Biochemist: The starting design is a 79-residue minibinder: SREELARSLRELIGIVERLIVQLGEIGEEMLKLFAEYFLRRLRKNLARVREEPEEYLRHFINNVRDFVEKAQRKVREAQ

Its target comes from bacterial translation initiation factor IF-3: MPQQRARINHQIRVPQVLLIDENGIRVGVIPTSEALRRAFSAELDLVEVAANLRPPVCKIMDFGKYQYEQAKSLSSQRKSQKSREEKEMRLGLKINNHDLQTKAKRVDLFISKGHKVQVTVVFRGREIAHKELGHEVMERFLRALTSPYRTDKSPLLQGKRLITIITPQ

How does the binder sit?

Structural biologist: All the structures and outcomes here are computed predictions, not measurements. The binder uses its second and third helices. From helix 2, Phe34 and Tyr37 lie against target Phe40 and nearby loops, while Arg41 pairs with target Asp45 and Asp62. Helix 3 runs along the target helix carrying Gln67 and Tyr68, then reaches target His10.

Biochemist: Each round is compared with the best design so far, the parent sequence. What does the binder change p.Pro53Thr do?

Structural biologist: Pro53, in the loop before helix 3, rests on target Tyr68. The variant scores below the parent. It has no reliably predicted pose, but proline's rigidity may help shape this loop.

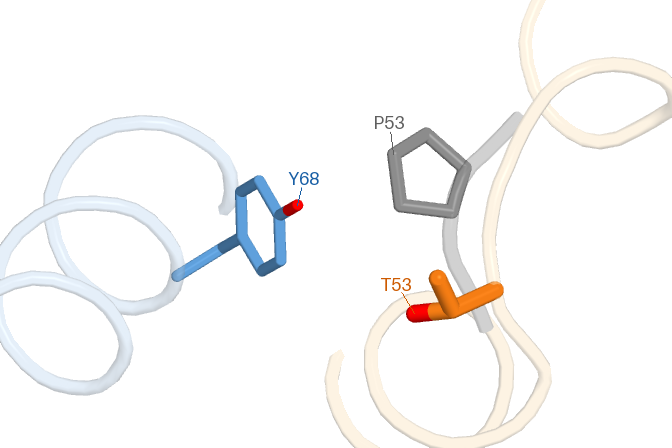
The p.Pro53Thr variant laid onto the parent's pose, with the old side chain gray, the new one orange and target Tyr68 blue. Each close-up shows one of several predicted models, with close polar atoms joined by dashes; a bond that most other predictions lack is treated as absent in the text.

Biochemist: What about p.His59Phe, in helix 3?

Structural biologist: His59 lies against target Gln67 and Tyr68. With phenylalanine, predicted affinity is far higher, and this becomes the parent sequence. The new ring keeps both contacts and adds target Ala71, so a larger, nonpolar ring probably covers this helical surface better.

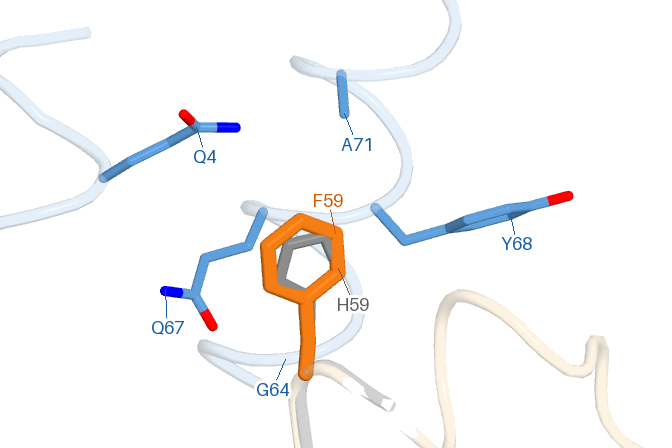
The p.His59Phe change beside target Gln67, Tyr68 and Ala71.

Biochemist: And p.Asn63Thr, one turn along?

Structural biologist: Asn63 hydrogen-bonds to target Gln67. Threonine scores far below the parent. Its placement is uncertain, but a shorter, branched side chain may be unable to reach that partner.

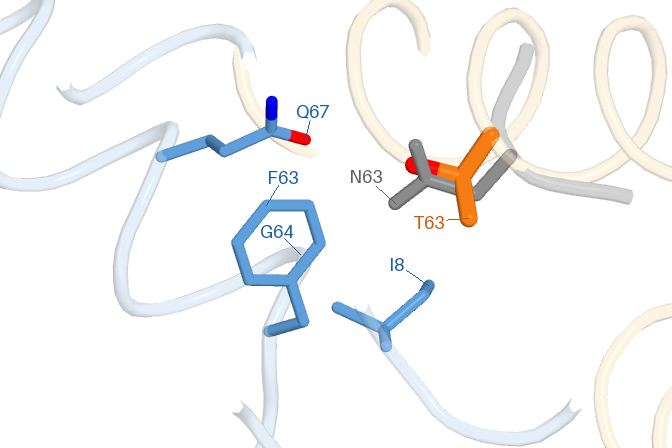
The p.Asn63Thr change with target Ile8, Phe63, Gly64 and Gln67.

Biochemist: How does p.Arg41Gly fare in helix 2?

Structural biologist: Arg41 touches target Glu43 and forms salt bridges with target Asp45 and Asp62. Predicted affinity is lower. Glycine makes no lasting contact and the binder shifts, its Phe34 leaving target Asn9, His10 and Leu36 for Gln4 and Gln11. The arginine likely holds the helix in place over this acidic patch.

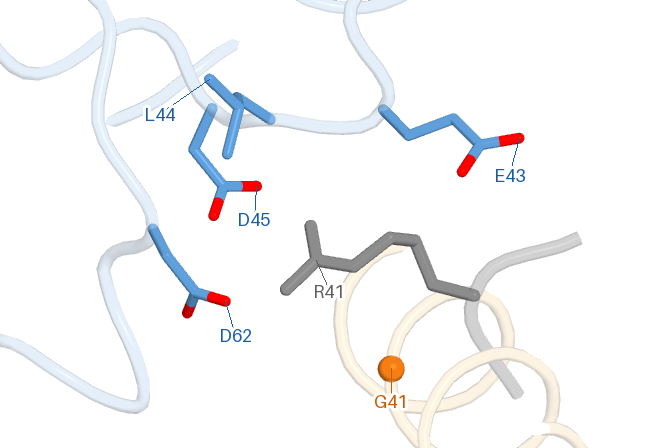
The p.Arg41Gly change near target Glu43, Asp45 and Asp62.

Biochemist: What happens with p.Tyr56Asn?

Structural biologist: Tyr56, early in helix 3, hydrogen-bonds to target Asp62 and nestles against target Gly64, Lys65 and Tyr68. The variant scores far below the parent. No dependable pose emerges, though asparagine is presumably too small to supply both the packing and the bond.

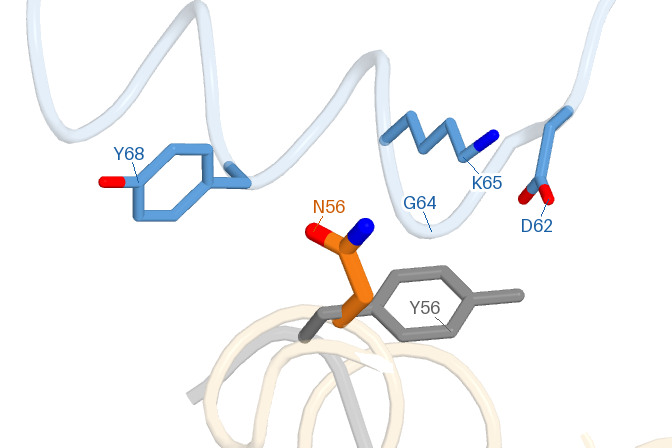
The p.Tyr56Asn change among target Asp62, Gly64, Lys65 and Tyr68.

Biochemist: And p.Pro53Met, at the loop proline touching target Tyr68?

Structural biologist: Predicted affinity is far lower. There is no trustworthy pose to explain it. As with threonine, losing proline's backbone constraint is a plausible cause, and a hydrophobic side chain does not make up for it.

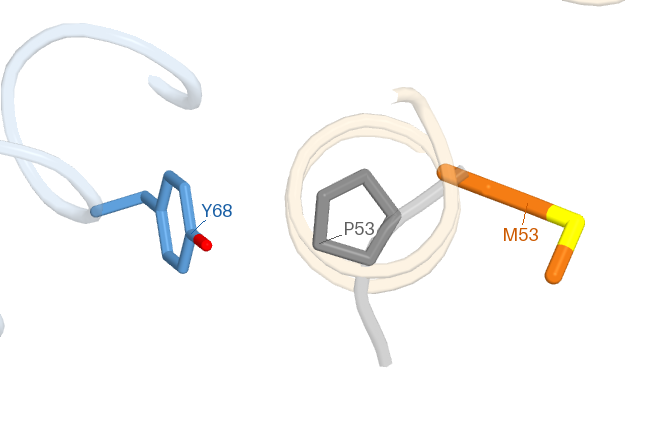
The p.Pro53Met variant laid onto the parent's pose beside target Tyr68.

Biochemist: What about p.Tyr56Leu, replacing the tyrosine that bonds to target Asp62 and lies along the adjoining helix?

Structural biologist: It scores far below the parent. Leucine still touches target Lys65 and Tyr68 but loses Asp62 and Gly64. New links from binder Asn63 and Asp66 to target Arg5 do not compensate. Together with asparagine, this suggests the site needs both a ring and a polar tip.

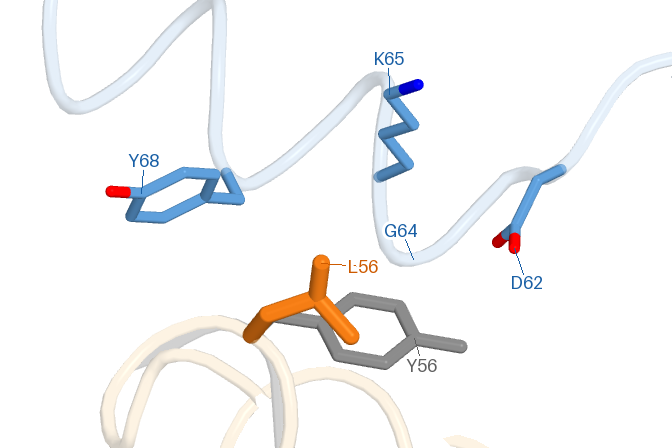
The p.Tyr56Leu change among target Asp62, Gly64, Lys65 and Tyr68.

Biochemist: What does p.Lys70His do, farther along helix 3?

Structural biologist: Lys70 leans on target His10. Histidine scores above the parent and is carried forward. It keeps that contact, while binder Arg41 stops touching target Glu43, so the contacts offer no clear explanation. Lysine sits near target Arg13 in the starting design, and removing its charge may ease repulsion.

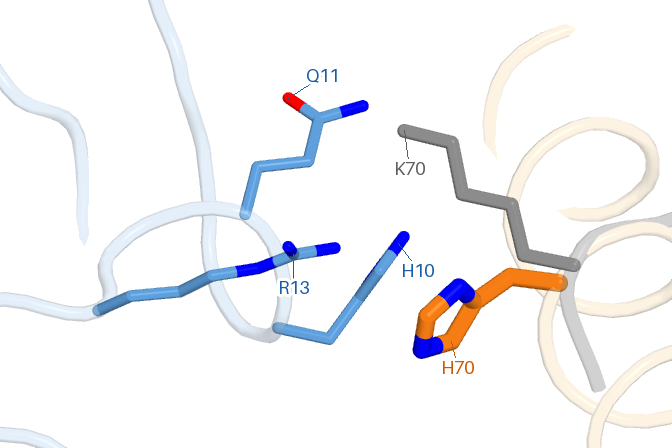
The p.Lys70His change near target His10, Gln11 and Arg13.

Biochemist: And p.Phe38Tyr, in helix 2?

Structural biologist: Phe38 only grazes target Asn9 and Asp45. Predicted affinity is higher with tyrosine, which joins the parent sequence. It hydrogen-bonds to target Asn9, so the added hydroxyl seems to give a loosely engaged ring a polar partner.

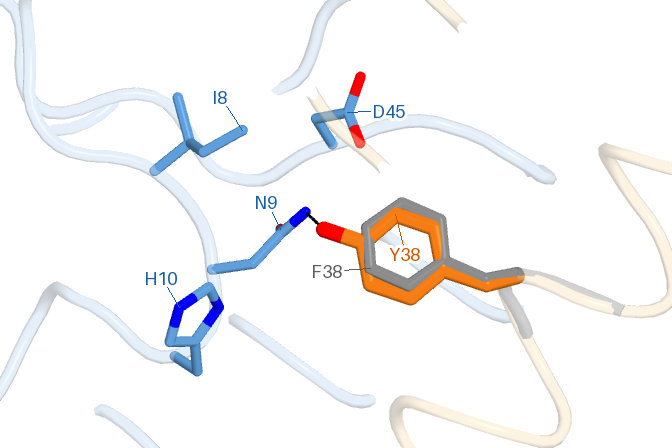
The p.Phe38Tyr change with target Ile8, Asn9, His10 and Asp45.

Biochemist: Binder Phe59 covers target Gln67, Tyr68 and Ala71. How does p.Phe59Val compare?

Structural biologist: It scores far below the parent. Valine touches target Gly64 and Gln67 but misses Tyr68 and Ala71, apparently being too short to span the patch.

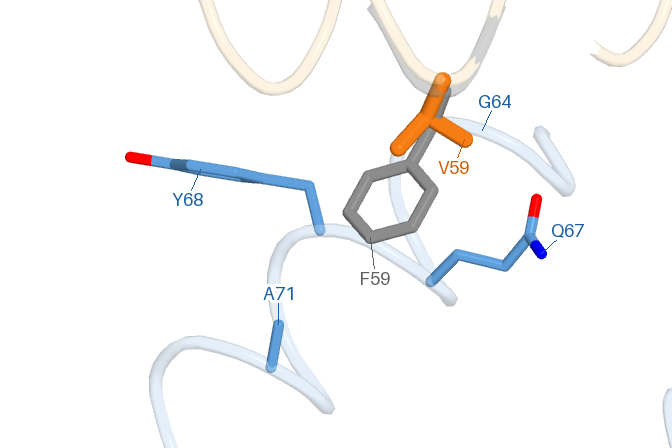
The p.Phe59Val change beside target Gly64, Gln67, Tyr68 and Ala71.

Biochemist: And p.Phe59Tyr, on that same patch?

Structural biologist: Predicted affinity is about the same, so phenylalanine stays. Tyrosine also reaches target Gln67, Tyr68 and Ala71, suggesting that the six-membered ring does the work and the hydroxyl adds little.

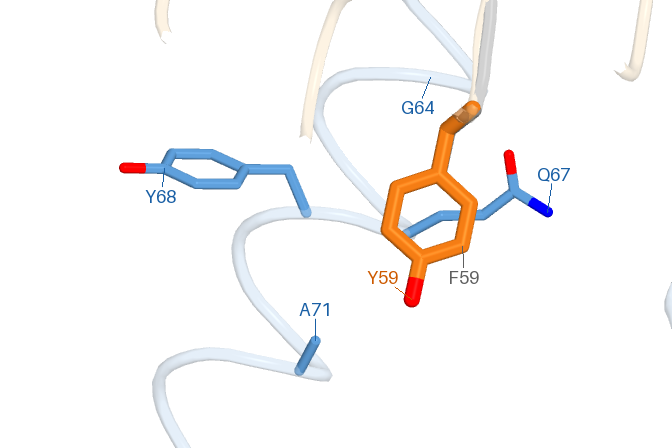
The p.Phe59Tyr change beside target Gly64, Gln67, Tyr68 and Ala71.

Biochemist: What about p.Tyr38Ser, where tyrosine bonds to target Asn9?

Structural biologist: Serine scores below the parent. It has no stable target contact. Binder Phe34 also loses target His10 and Leu36, and binder Tyr37 loses its bond to the backbone of target Asp45, although binder Met30 picks up target Leu36. Tyrosine's length probably both reaches the loop and steadies its neighbors.

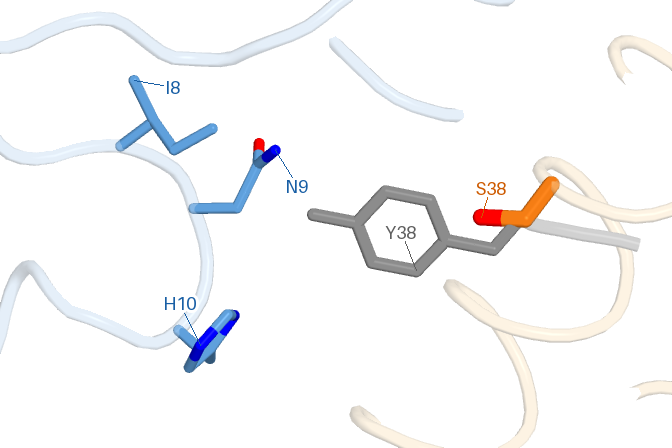
The p.Tyr38Ser change near target Ile8, Asn9 and His10.

Biochemist: What happens with p.Phe34Glu?

Structural biologist: Phe34, in helix 2, sits against target Asn9, His10, Leu36 and Phe40. Predicted affinity is higher, and glutamate enters the parent sequence. It keeps all those partners except Leu36, and hydrogen-bonds to both the backbone and side chain of target His10. Binder Met30, Leu31 and Leu33 gain contacts with target Leu36, His10 and Arg37, respectively. The carboxylate likely satisfies the loop's polar groups while its neighbors take over the nonpolar packing.

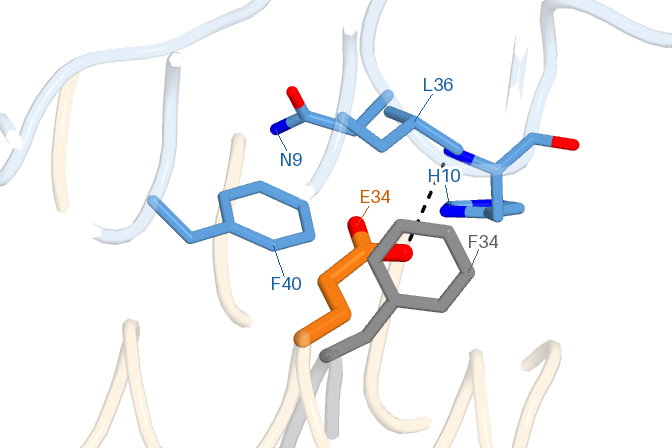
The p.Phe34Glu change among target Asn9, His10, Leu36 and Phe40.

Biochemist: And p.Glu55Asn, near the start of helix 3?

Structural biologist: Glu55 touches target Tyr68. The variant scores about level with the parent and is not kept. Asparagine makes the same contact, so the charge appears unimportant.

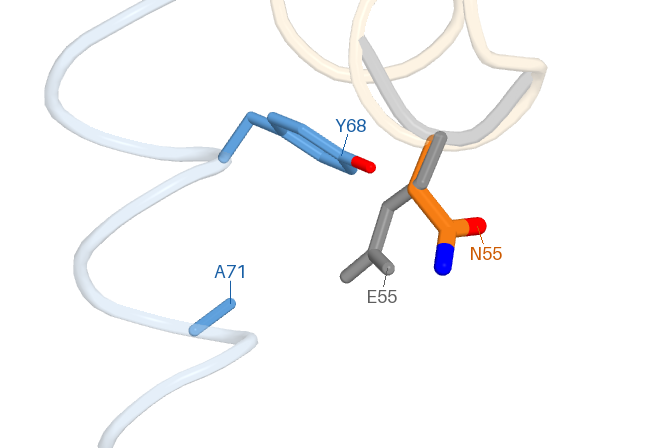
The p.Glu55Asn change beside target Tyr68 and Ala71.

Biochemist: How about p.Arg40Tyr, in helix 2?

Structural biologist: Binder Arg40 bonds to the backbone of target Phe40 and forms a salt bridge with target Glu43. Predicted affinity is essentially unchanged, and arginine stays. Tyrosine lies against target Glu43 and hydrogen-bonds to it, while binder Arg41 and Lys44 lose their contacts with that glutamate. The gains and losses may cancel.

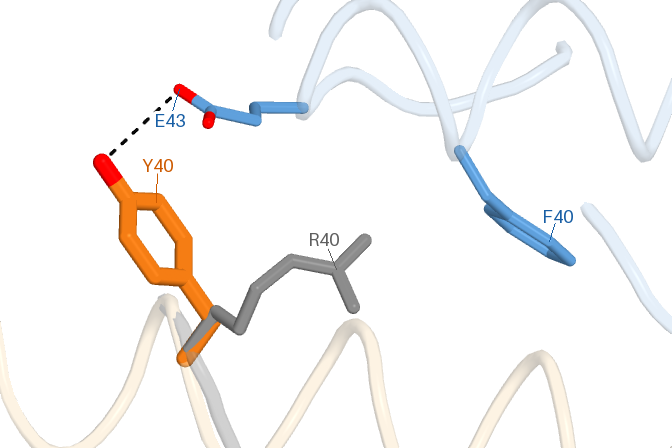
The p.Arg40Tyr change with target Phe40 and Glu43.

Biochemist: Binder Glu34 bonds to target His10 and touches target Asn9 and Phe40. What does p.Glu34Tyr do?

Structural biologist: It scores below the parent. Tyrosine packs much like the original phenylalanine, reaching target Leu36 without bonding to His10. Binder Met30, Leu31 and Leu33 lose target Ser33, His10 and Arg37, respectively. This supports the idea that a carboxylate suits the loop better than a bulky ring.

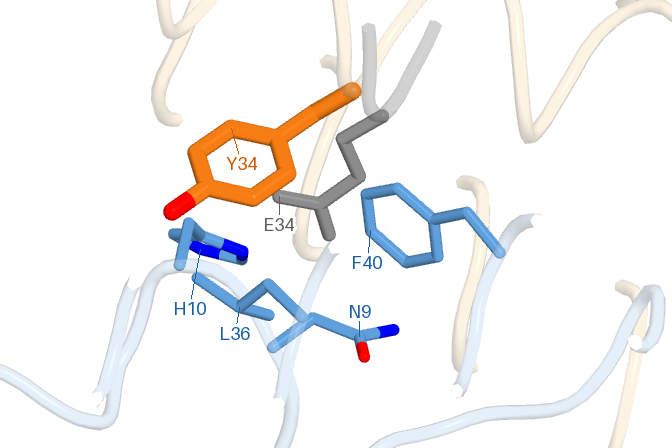
The p.Glu34Tyr change among target Asn9, His10, Leu36 and Phe40.

Biochemist: And p.His70Thr, where the binder's histidine rests on target His10?

Structural biologist: The two score about alike, so histidine remains. Threonine keeps the contact, consistent with the benefit here coming from losing lysine's charge rather than gaining a ring.

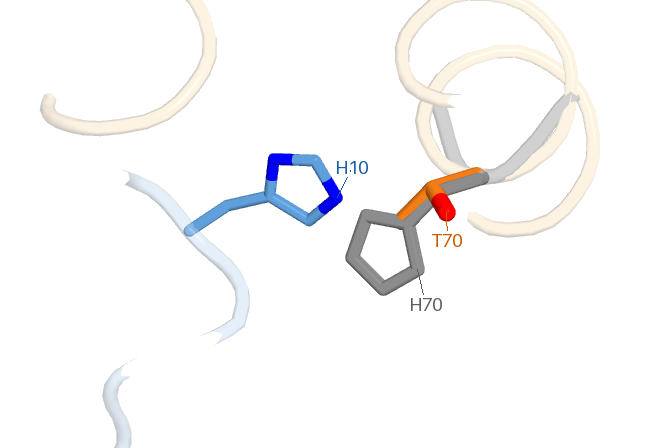
The p.His70Thr change beside target His10.

Biochemist: Which design comes out best overall?

Structural biologist: The one combining p.Phe34Glu, p.Phe38Tyr, p.His59Phe and p.Lys70His. Its predicted affinity is far higher than the starting design's, and its interface is modelled with confidence. Its sequence is: SREELARSLRELIGIVERLIVQLGEIGEEMLKLEAEYYLRRLRKNLARVREEPEEYLRFFINNVRDFVEHAQRKVREAQ

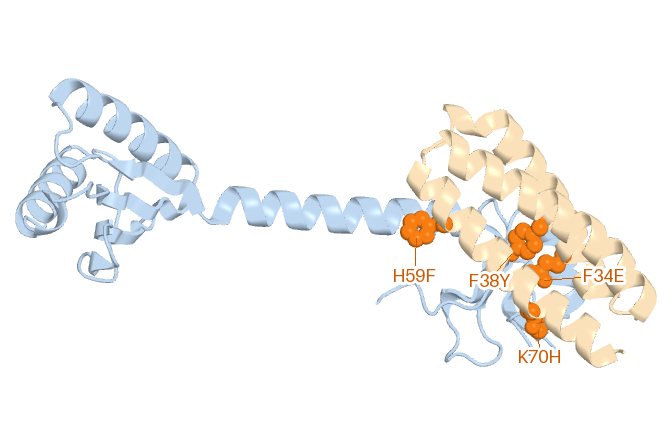
The whole final complex, with the target pale blue, the binder pale orange and side chains that differ from the start as orange spheres.

Biochemist: So what does this target want from a binder?

Structural biologist: Along the target helix bearing Gln67 and Tyr68, the predictions favor aromatic packing with well-placed hydrogen bonds. On the binder, that means tyrosine at 56 to reach target Asp62, phenylalanine or tyrosine at 59, asparagine at 63 for target Gln67, and proline at 53 in the preceding loop.

On binder helix 2, they favor polar groups matched to the target's loops: glutamate at 34 for target His10, tyrosine at 38 for target Asn9, and arginine at 41 for the acidic patch. Binder Tyr37 also bonds to target Leu44 and Asp45, though no round tests it. Binder positions 40 and 55 tolerate the alternatives tried, and position 70 accepts histidine or threonine.

The predictions argue against replacing binder Pro53 or Asn63, shortening the side chains at 38, 41, 56 or 59, and using phenylalanine or tyrosine at 34 or lysine at 70.